The target is an acyl-CoA thioesterase-like N-terminal HotDog domain-containing protein from Pseudomonadota.

Target sequence: MNTTSLALFIEQSPYALNYGTEILSAEEYVECVTQWREIFTGNPLLRAWHGGIVSGVLELTGTLAAIRAANNQNCGLISINTSYLRPTSGDKAMFSRANIVRSGKQIQTINAVAWQNSLEEPTAIASLTFVNAR

Starting minibinder sequence: SESQMDEFAQAAANIHYEAKQKGNKDAAKQLLELLKARKNKKKFLKLLKELVKKSSKDPSFSEEAEVLKAMLKVFENGDFEAFKAAAKKLSD

The two are predicted to dock like this:
């Protein structure tokens, strides 16, 4: 499934559209960028992204990787485990990447990472499990 | 170089946001294409040169243009610190 088809999935999903996430590439893995907005504030004193927003963007990025790999938009999230490694700073975009760890007939396992300055200094990581369409 | 490209991408994302806020749809589209090209140094540089040329003609986009110019200069003379200073000034 190409970048254009993944972008159409976002446009047709109110949940995904609400983040304003844009796909940067979908070659070896899916990479995205999401712009800061004041409504994403989790810690107003530090001006940091709410952890729920960060995890939601990692879920979206992982969903794009899952539907791309299955060539099927009907993938259901079973679980997401998100670890927050450092604050995701406000007033800066958040980059995300997702890659397939394992792609079976029914189950896909995906890793995702969020960063701002460098991929070597991620702000959050996630492990995701999807079930392919019934 | 990979670390520098990540910082270029972050600056480009910030400028993309600014272009959208100012209603500059052409610049916003061009910045997104620049971001999409970040893994291809040759294509990135080509798009960056075009963007610097166009943004230099718009006085309402002058701070953004200065960051883009500083980014281009890193490819020419390696002055990454000047780029970082310009990018920080814009975000402040």
């Amino acid at each position: 499934m190409n970048t254009t088809s993944l972008a159409l999935f976002i446009e047709q999903s109110p949940y995904a559209l609400n983040y304003g996430t844009e796909i940067l590439s979908a070659e070896e893995y899916v990479e995205c960028v999401t712009q800061w907005r004041e409504i994403f504030t989790g810690n107003p004193l530090l001006r940091a992204w709410h952890g729920g927003i960060v995890s939601g963007v990692l879920e979206l990025t992982g969903t794009l990787a899952a539907i791309r790999a299955a060539n099927n938009q009907n993938c259901g999230l079973i679980s997401i485990n998100t670890s927050y490694l450092r604050p995701t700073s406000g007033d800066k975009a958040m980059f995300s990447r997702a890659n397939i760890v394992r792609s079976g007939k029914q189950i896909q396992t995906i890793n995702a990472v969020a960063w701002q300055n460098s991929l070597e200094e991620p702000t959050a990581i996630a492990s995701l499990t999807f079930v392919n369409a019934r | 170089s990979e670390s520098q490209m990540d910082e270029f991408a972050q600056a480009a994302a910030n400028i993309h946001y600014e272009a959208k806020q100012k209603g500059n749809k052409d610049a916003a589209k061009q910045l997104l294409e620049l971001l999409k090209a970040r893994k291809n140094k040759k294509k990135f540089l080509k798009l960056l040169k075009e963007l610097v040329k166009k943004s230099s003609k718009d006085p309402s986009f002058s701070e953004e243009a200065e960051v883009l110019k500083a980014m281009l200069k890193v490819f020419e003379n390696g002055d990454f610190e000047a780029f970082k200073a310009a990018a920080k000034k814009l975000s402040d």

All structures and effects described here are computed predictions, plausible but not verified by measurement.

## Variant 1: L32A

L32A, in helix 2 of the binder, is expected to reduce affinity sharply relative to the starting design, which serves as the first reference. Leucine rests against the target's strand residue E22, whereas the alanine variant cannot be placed reliably on the target. Alanine is probably too short to cover this patch.

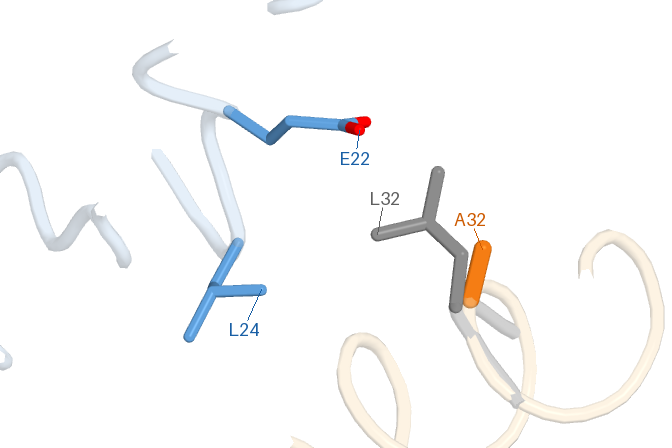
L32A near target E22 and L24, with the variant overlaid on the earlier design's pose, the old side chain gray, the new one orange and target residues blue. Only one of the repeated predictions is pictured each time, with dashes for its possible hydrogen bonds; the text goes by what most predictions agree on, which may be fewer bonds.

## Variant 2: L35V

L35V, also in helix 2, is predicted to be neutral. Leucine contacts target F95, while valine meets target L24 instead, so one hydrophobic contact may substitute for another. Binder Q10 gains contact with target A93 but loses its hydrogen bond to the backbone of target Q116. The reference is unchanged.

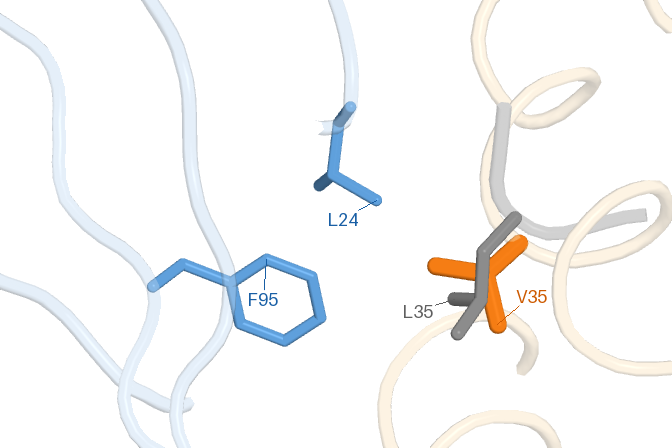
L35V with target L24 and F95.

## Variant 3: R38E

The binder loop mutation R38E is predicted to be deleterious. Arginine lies against target L24 and forms a salt bridge with target E31. Glutamate would bring a like charge toward E31, which may explain why the model finds no dependable binding mode. Arginine stays.

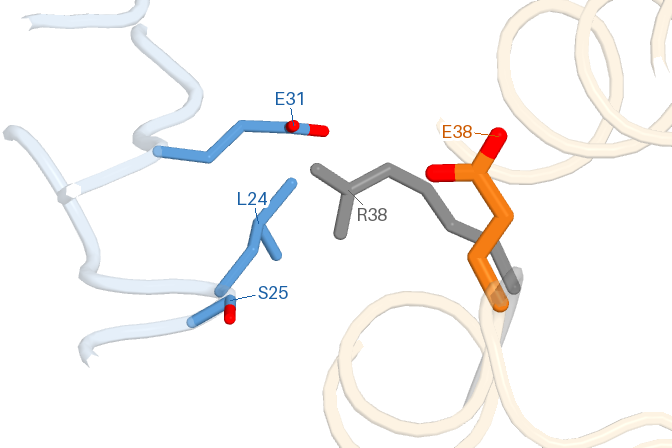
R38E with target L24, S25 and E31.

## Variant 4: K36A and R38L

Together, K36A in helix 2 and R38L in the loop are expected to reduce affinity. Both original side chains contact target L24, and the variant's placement is uncertain. Alanine removes most of lysine's aliphatic stem, and leucine cannot pair with target E31. Either could matter, and neither mutation is kept.

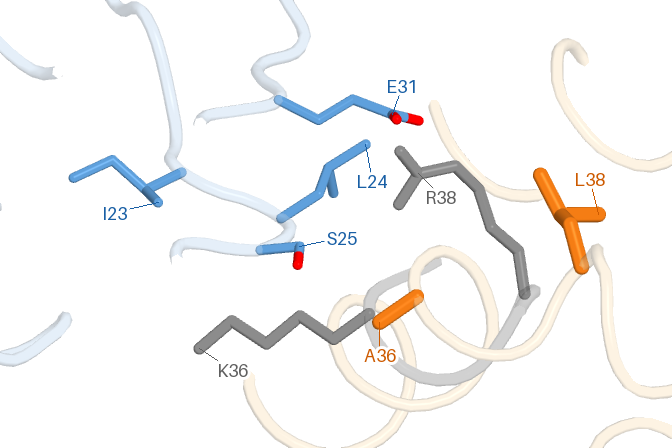
K36A and R38L with target I23, L24, S25 and E31.

## Variant 5: L35F

For L35F, the prediction is strongly deleterious. The reference leucine touches target F95, but with phenylalanine no reliable complex emerges. Since the smaller valine is tolerated, the likely difficulty is a lack of room for an aromatic ring. Leucine is retained.

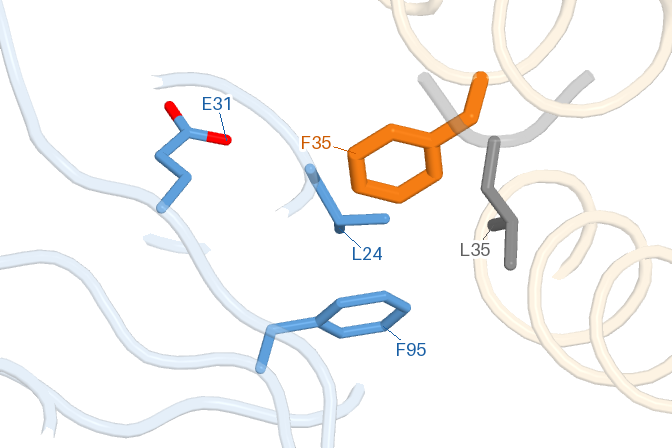
L35F with target L24, E31 and F95.

## Variant 6: A9L

A9L, in helix 1, is expected to enhance affinity and becomes the reference. The local contacts do not explain this: alanine sits against target F95, leucine only grazes it, and binder L35 loses its own F95 contact. Elsewhere, binder D6 reaches target N117 and binder R38 gains a hydrogen bond to target S25, so the benefit may come from a small resettling of the interface.

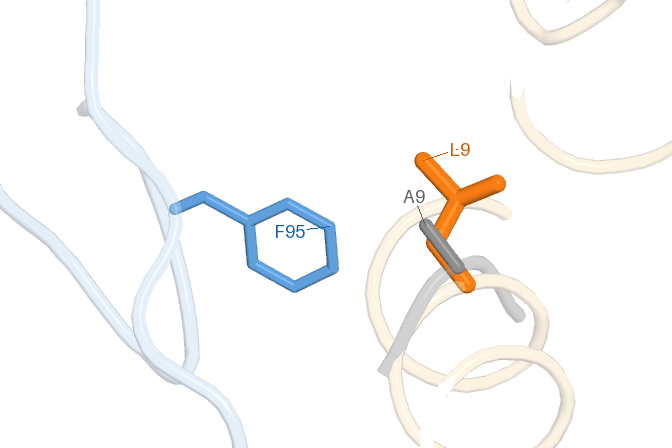
A9L with target F95.

## Variant 7: Y17V

Introducing Y17V into helix 1 is predicted to be deleterious. Tyrosine and valine both contact the target's loop residue Q35, and binder Q10 gains contact with target A93, so no lost interaction accounts for the result. Valine's smaller surface or lower helix propensity may contribute. The A9L design remains the reference.

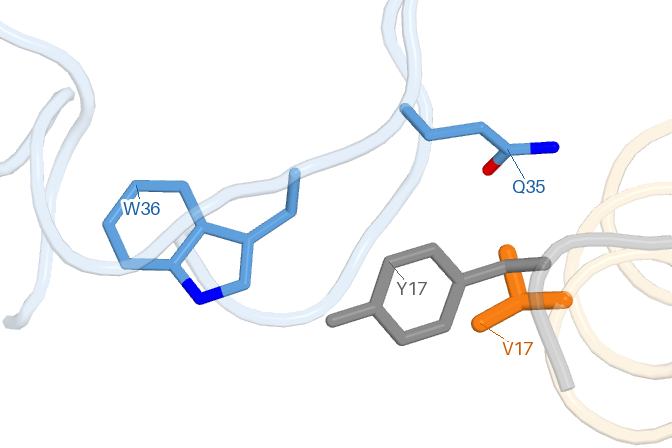
Y17V with target Q35 and W36.

## Variant 8: H16Q and K20R

The helix 1 pair H16Q and K20R is expected to reduce affinity and is not adopted. Histidine only brushes target E22 and Q35, while glutamine hydrogen-bonds to Q35. Lysine, however, forms a salt bridge with E22 that arginine, which just skims Q35, does not preserve.

Binder Y17 and L35 gain contacts with target W36 and F95, respectively. Binder D6 and Q10 lose theirs with target N117 and F95, and the backbone of binder A13 loses its hydrogen bond to Q35. The losses seem to outweigh the gains, although neither mutation can be singled out.

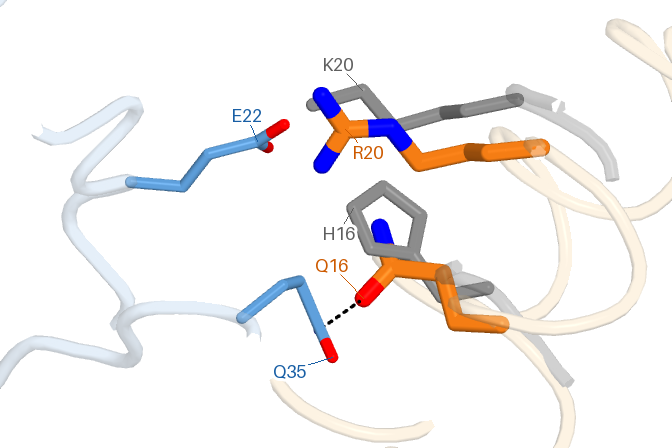
H16Q and K20R with target E22 and Q35.

## Variant 9: Q10V

A deleterious effect is predicted for Q10V in helix 1. Glutamine lies against target K92 and F95 and hydrogen-bonds to the backbone of target A93 and Q116. Valine, short and lacking an amide, contacts target N117 instead.

Although binder A13 gains contact with F95, binder D6 parts from N117 and binder K20 loses its salt bridge to target E22. Binder R38 leaves target L24 and approaches the like charge of target R97. Glutamine, which is kept, appears to hold the wider interface in register.

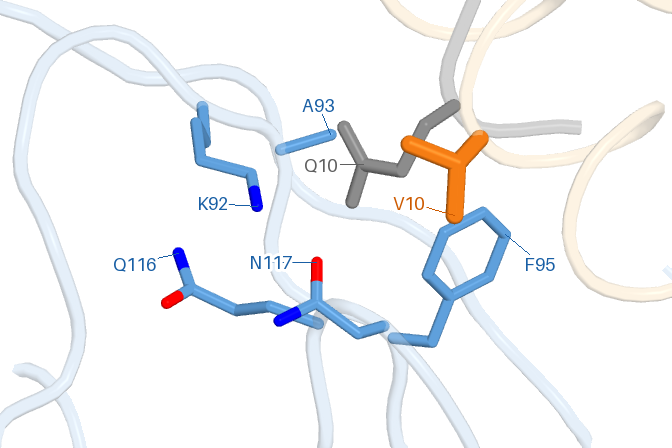
Q10V with target K92, A93, F95, Q116 and N117.

## Variant 10: D6N

D6N, early in helix 1, is expected to enhance affinity greatly. Aspartate merely rests against the target's loop residue N117, whereas asparagine also hydrogen-bonds to its backbone. The neutral amide can donate a hydrogen bond, as a carboxylate cannot, and probably costs less to desolvate. Binder Q10 and Y17 also gain contacts with target A93 and R37, respectively. The new reference carries D6N and A9L.

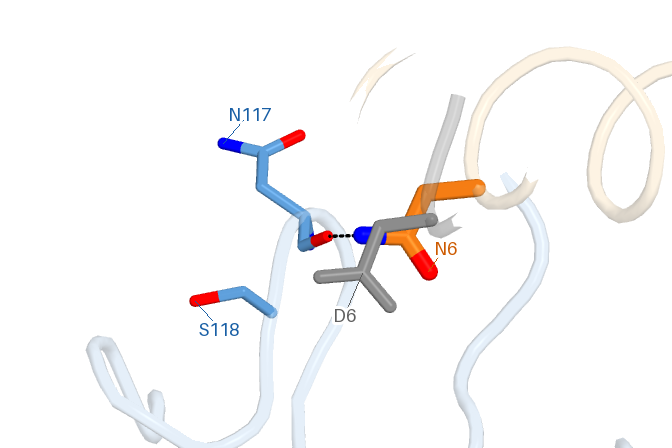
D6N with target N117 and S118.

## Variant 11: Y17V

In the D6N background, Y17V is expected to reduce affinity. Tyrosine now spans target Q35 and R37, while valine reaches only Q35. Both Y17V variants are consistent with a preference for a broad side chain against this target loop, and tyrosine stays.

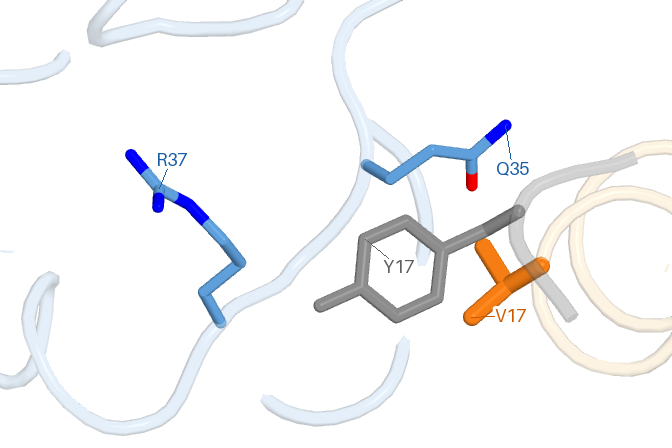
Y17V with target Q35 and R37.

## Variant 12: Q10V

With D6N present, Q10V is predicted to be strongly deleterious. Glutamine's hydrogen bonds to the backbone of target A93 and Q116 disappear, as does its close fit against target K92, A93 and F95. Valine makes only glancing contact with target F95, Q116 and N117, and the binder shifts on the target.

Binder N6 and Y17 lose their packing against target N117 and R37, respectively, and binder H16 trades contact with target E22 for a hydrogen bond to target Q35. Binder R38 again nears target R97. These changes support an anchoring role for Q10, and the reference stands.

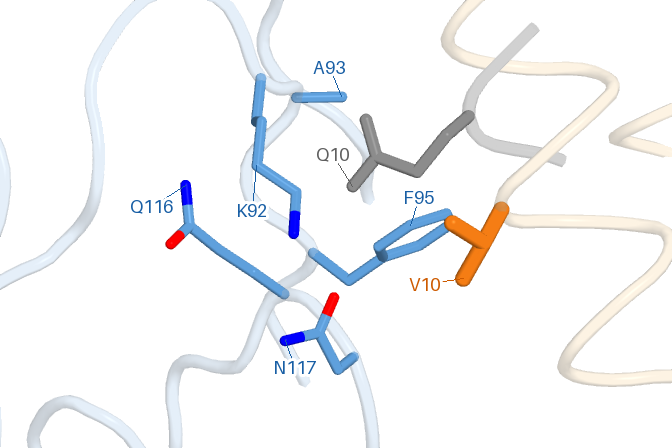
Q10V with target K92, A93, F95, Q116 and N117.

## Variant 13: A13Q

A13Q, in helix 1, is predicted to be neutral. Alanine hardly reaches target V33, Q35 and A93, whereas glutamine fits against V33 and A93 and hydrogen-bonds to Q35. Binder H16 and L32, however, lose contact with target E22, and binder R38 loses a hydrogen bond to the backbone of target L24. The changes appear to cancel, and alanine is retained.

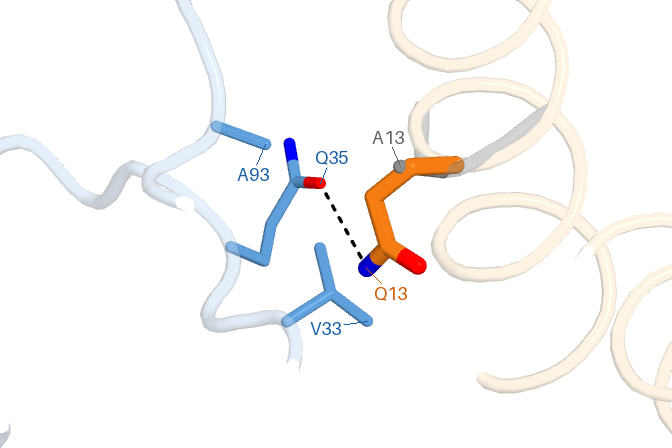
A13Q with target V33, Q35 and A93.

## Variant 14: L32Y

Affinity is expected to fall with L32Y. Tyrosine gives up leucine's contact with target E22, instead meeting target L24 and hydrogen-bonding to the backbone of target I23. Taken with L32A, this suggests that the site suits a medium-sized aliphatic side chain that stays over E22. Leucine is kept.

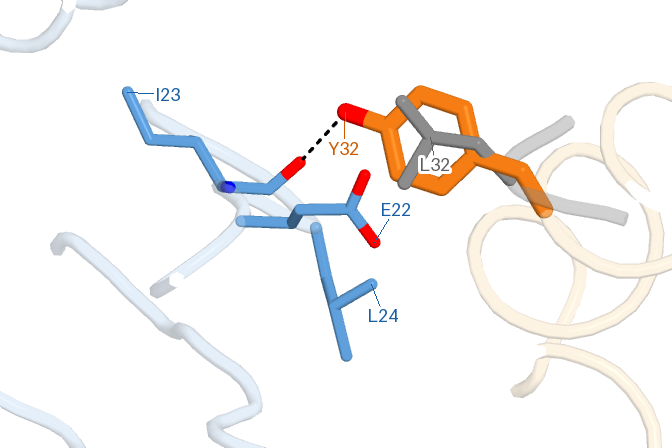
L32Y with target E22, I23 and L24.

## Variant 15: R38F

R38F is predicted to be highly deleterious. In the reference, arginine lies along target L24, hydrogen-bonds to its backbone and to target S25, and forms a salt bridge with target E31. Phenylalanine has only marginal contact with E31. A rigid, nonpolar ring seems poorly suited to these polar partners, and the mutation is dropped.

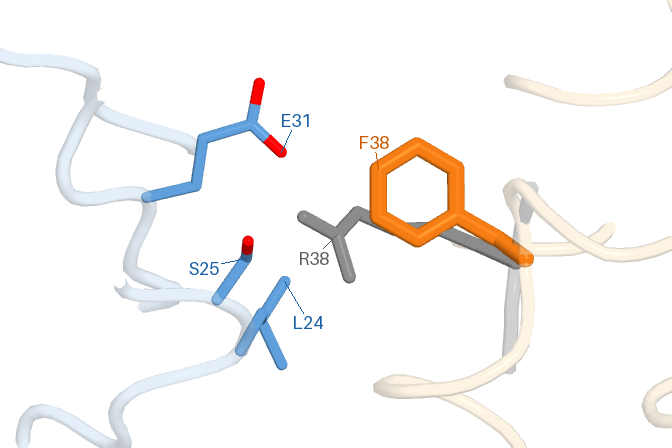
R38F with target L24, S25 and E31.

## Variant 16: R38Q

R38Q is expected to reduce affinity, so the reference is unchanged. Glutamine hydrogen-bonds to target E31 but loses the salt bridge and the interactions with target L24 and S25. Polarity alone appears insufficient: every replacement tried here lacks arginine's combination of reach and positive charge.

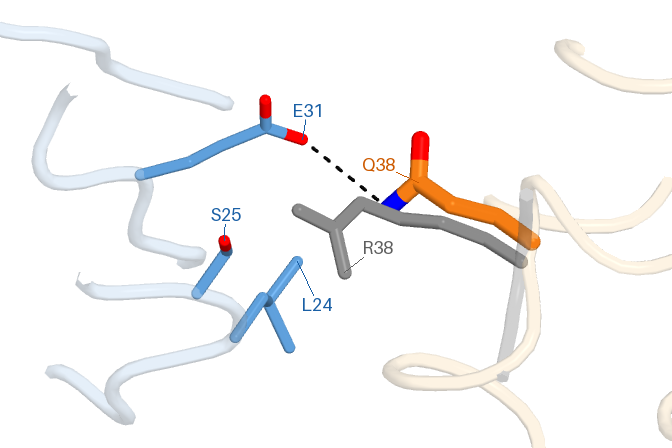
R38Q with target L24, S25 and E31.

## Variant 17: N14F

The predicted effect of N14F, in helix 1, is neutral. Asparagine and phenylalanine alike make scant contact with target Q35, so the ring probably buries little surface. Binder E2 comes near the like-charged target E120, with no evident net cost. Asparagine stays.

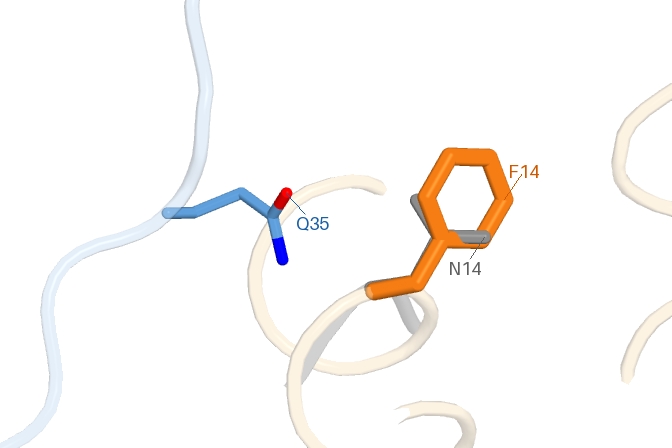
N14F with target Q35.

## Variant 18: N6Q and N40D

N6Q in helix 1, combined with N40D in the loop, is predicted to be beneficial, and both are carried forward. Glutamine keeps the contact with target N117, while the backbone hydrogen bond moves from N117 to target Q116. Binder position 40 has no persistent target contact as either residue. The longer amide may fit better, but an indirect contribution from D40 cannot be excluded.

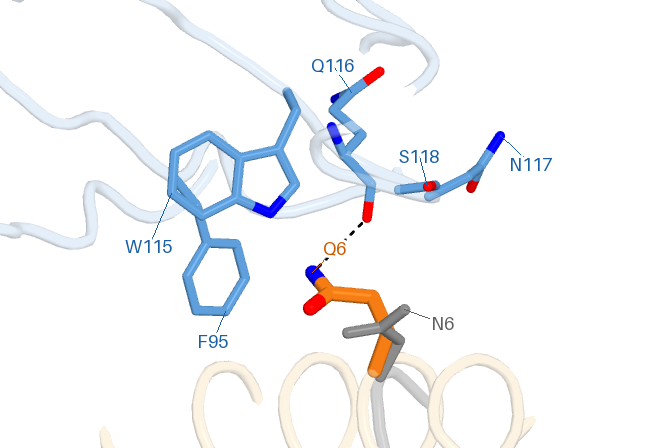
N6Q with target F95, W115, Q116, N117 and S118.

## Final design

Variant 18 is the best design overall and differs from the start by D6Q, A9L and N40D. Its interface is modelled with confidence, and its affinity is expected to be greatly enhanced over that of the starting design.

Final sequence: SESQMQEFLQAAANIHYEAKQKGNKDAAKQLLELLKARKDKKKFLKLLKELVKKSSKDPSFSEEAEVLKAMLKVFENGDFEAFKAAAKKLSD

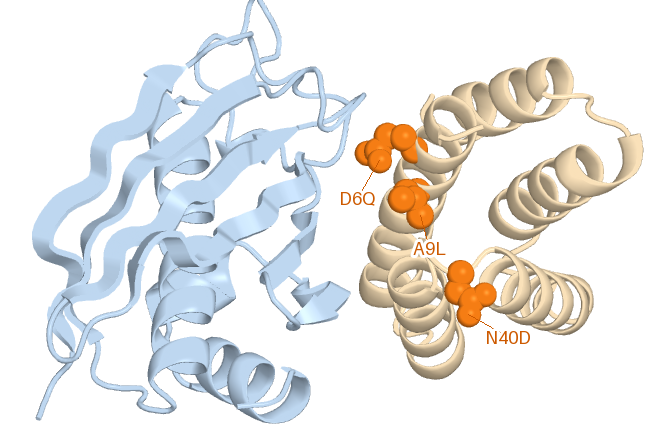
The final complex, with the target pale blue, the binder pale orange and side chains that differ from the start shown as orange spheres.

## Preferences of the target

In binder helix 1, the predictions favor neutral amides at positions 6 and 10 that hydrogen-bond to the target backbone at A93 and around Q116 and N117. They favor leucine at position 9, which lies against target F95 in the final model, and tyrosine at 17 across target Q35 and R37. Binder H16 and K20 meet target E22, the lysine through a salt bridge, although they were changed only together.

In helix 2 and the following loop, the predictions favor leucine at position 32 over target E22, and leucine or valine at 35. Binder K36 rests on target L24 but was never varied alone. Position 38 calls for arginine, which links target L24, S25 and E31.

The predictions argue against aspartate at binder position 6, valine at 10 or 17, alanine or tyrosine at 32, phenylalanine at 35, and acidic, nonpolar or shorter neutral residues at 38. Larger side chains at 13 and 14 bring no predicted gain, and new contacts appear to offer little when they displace existing ones.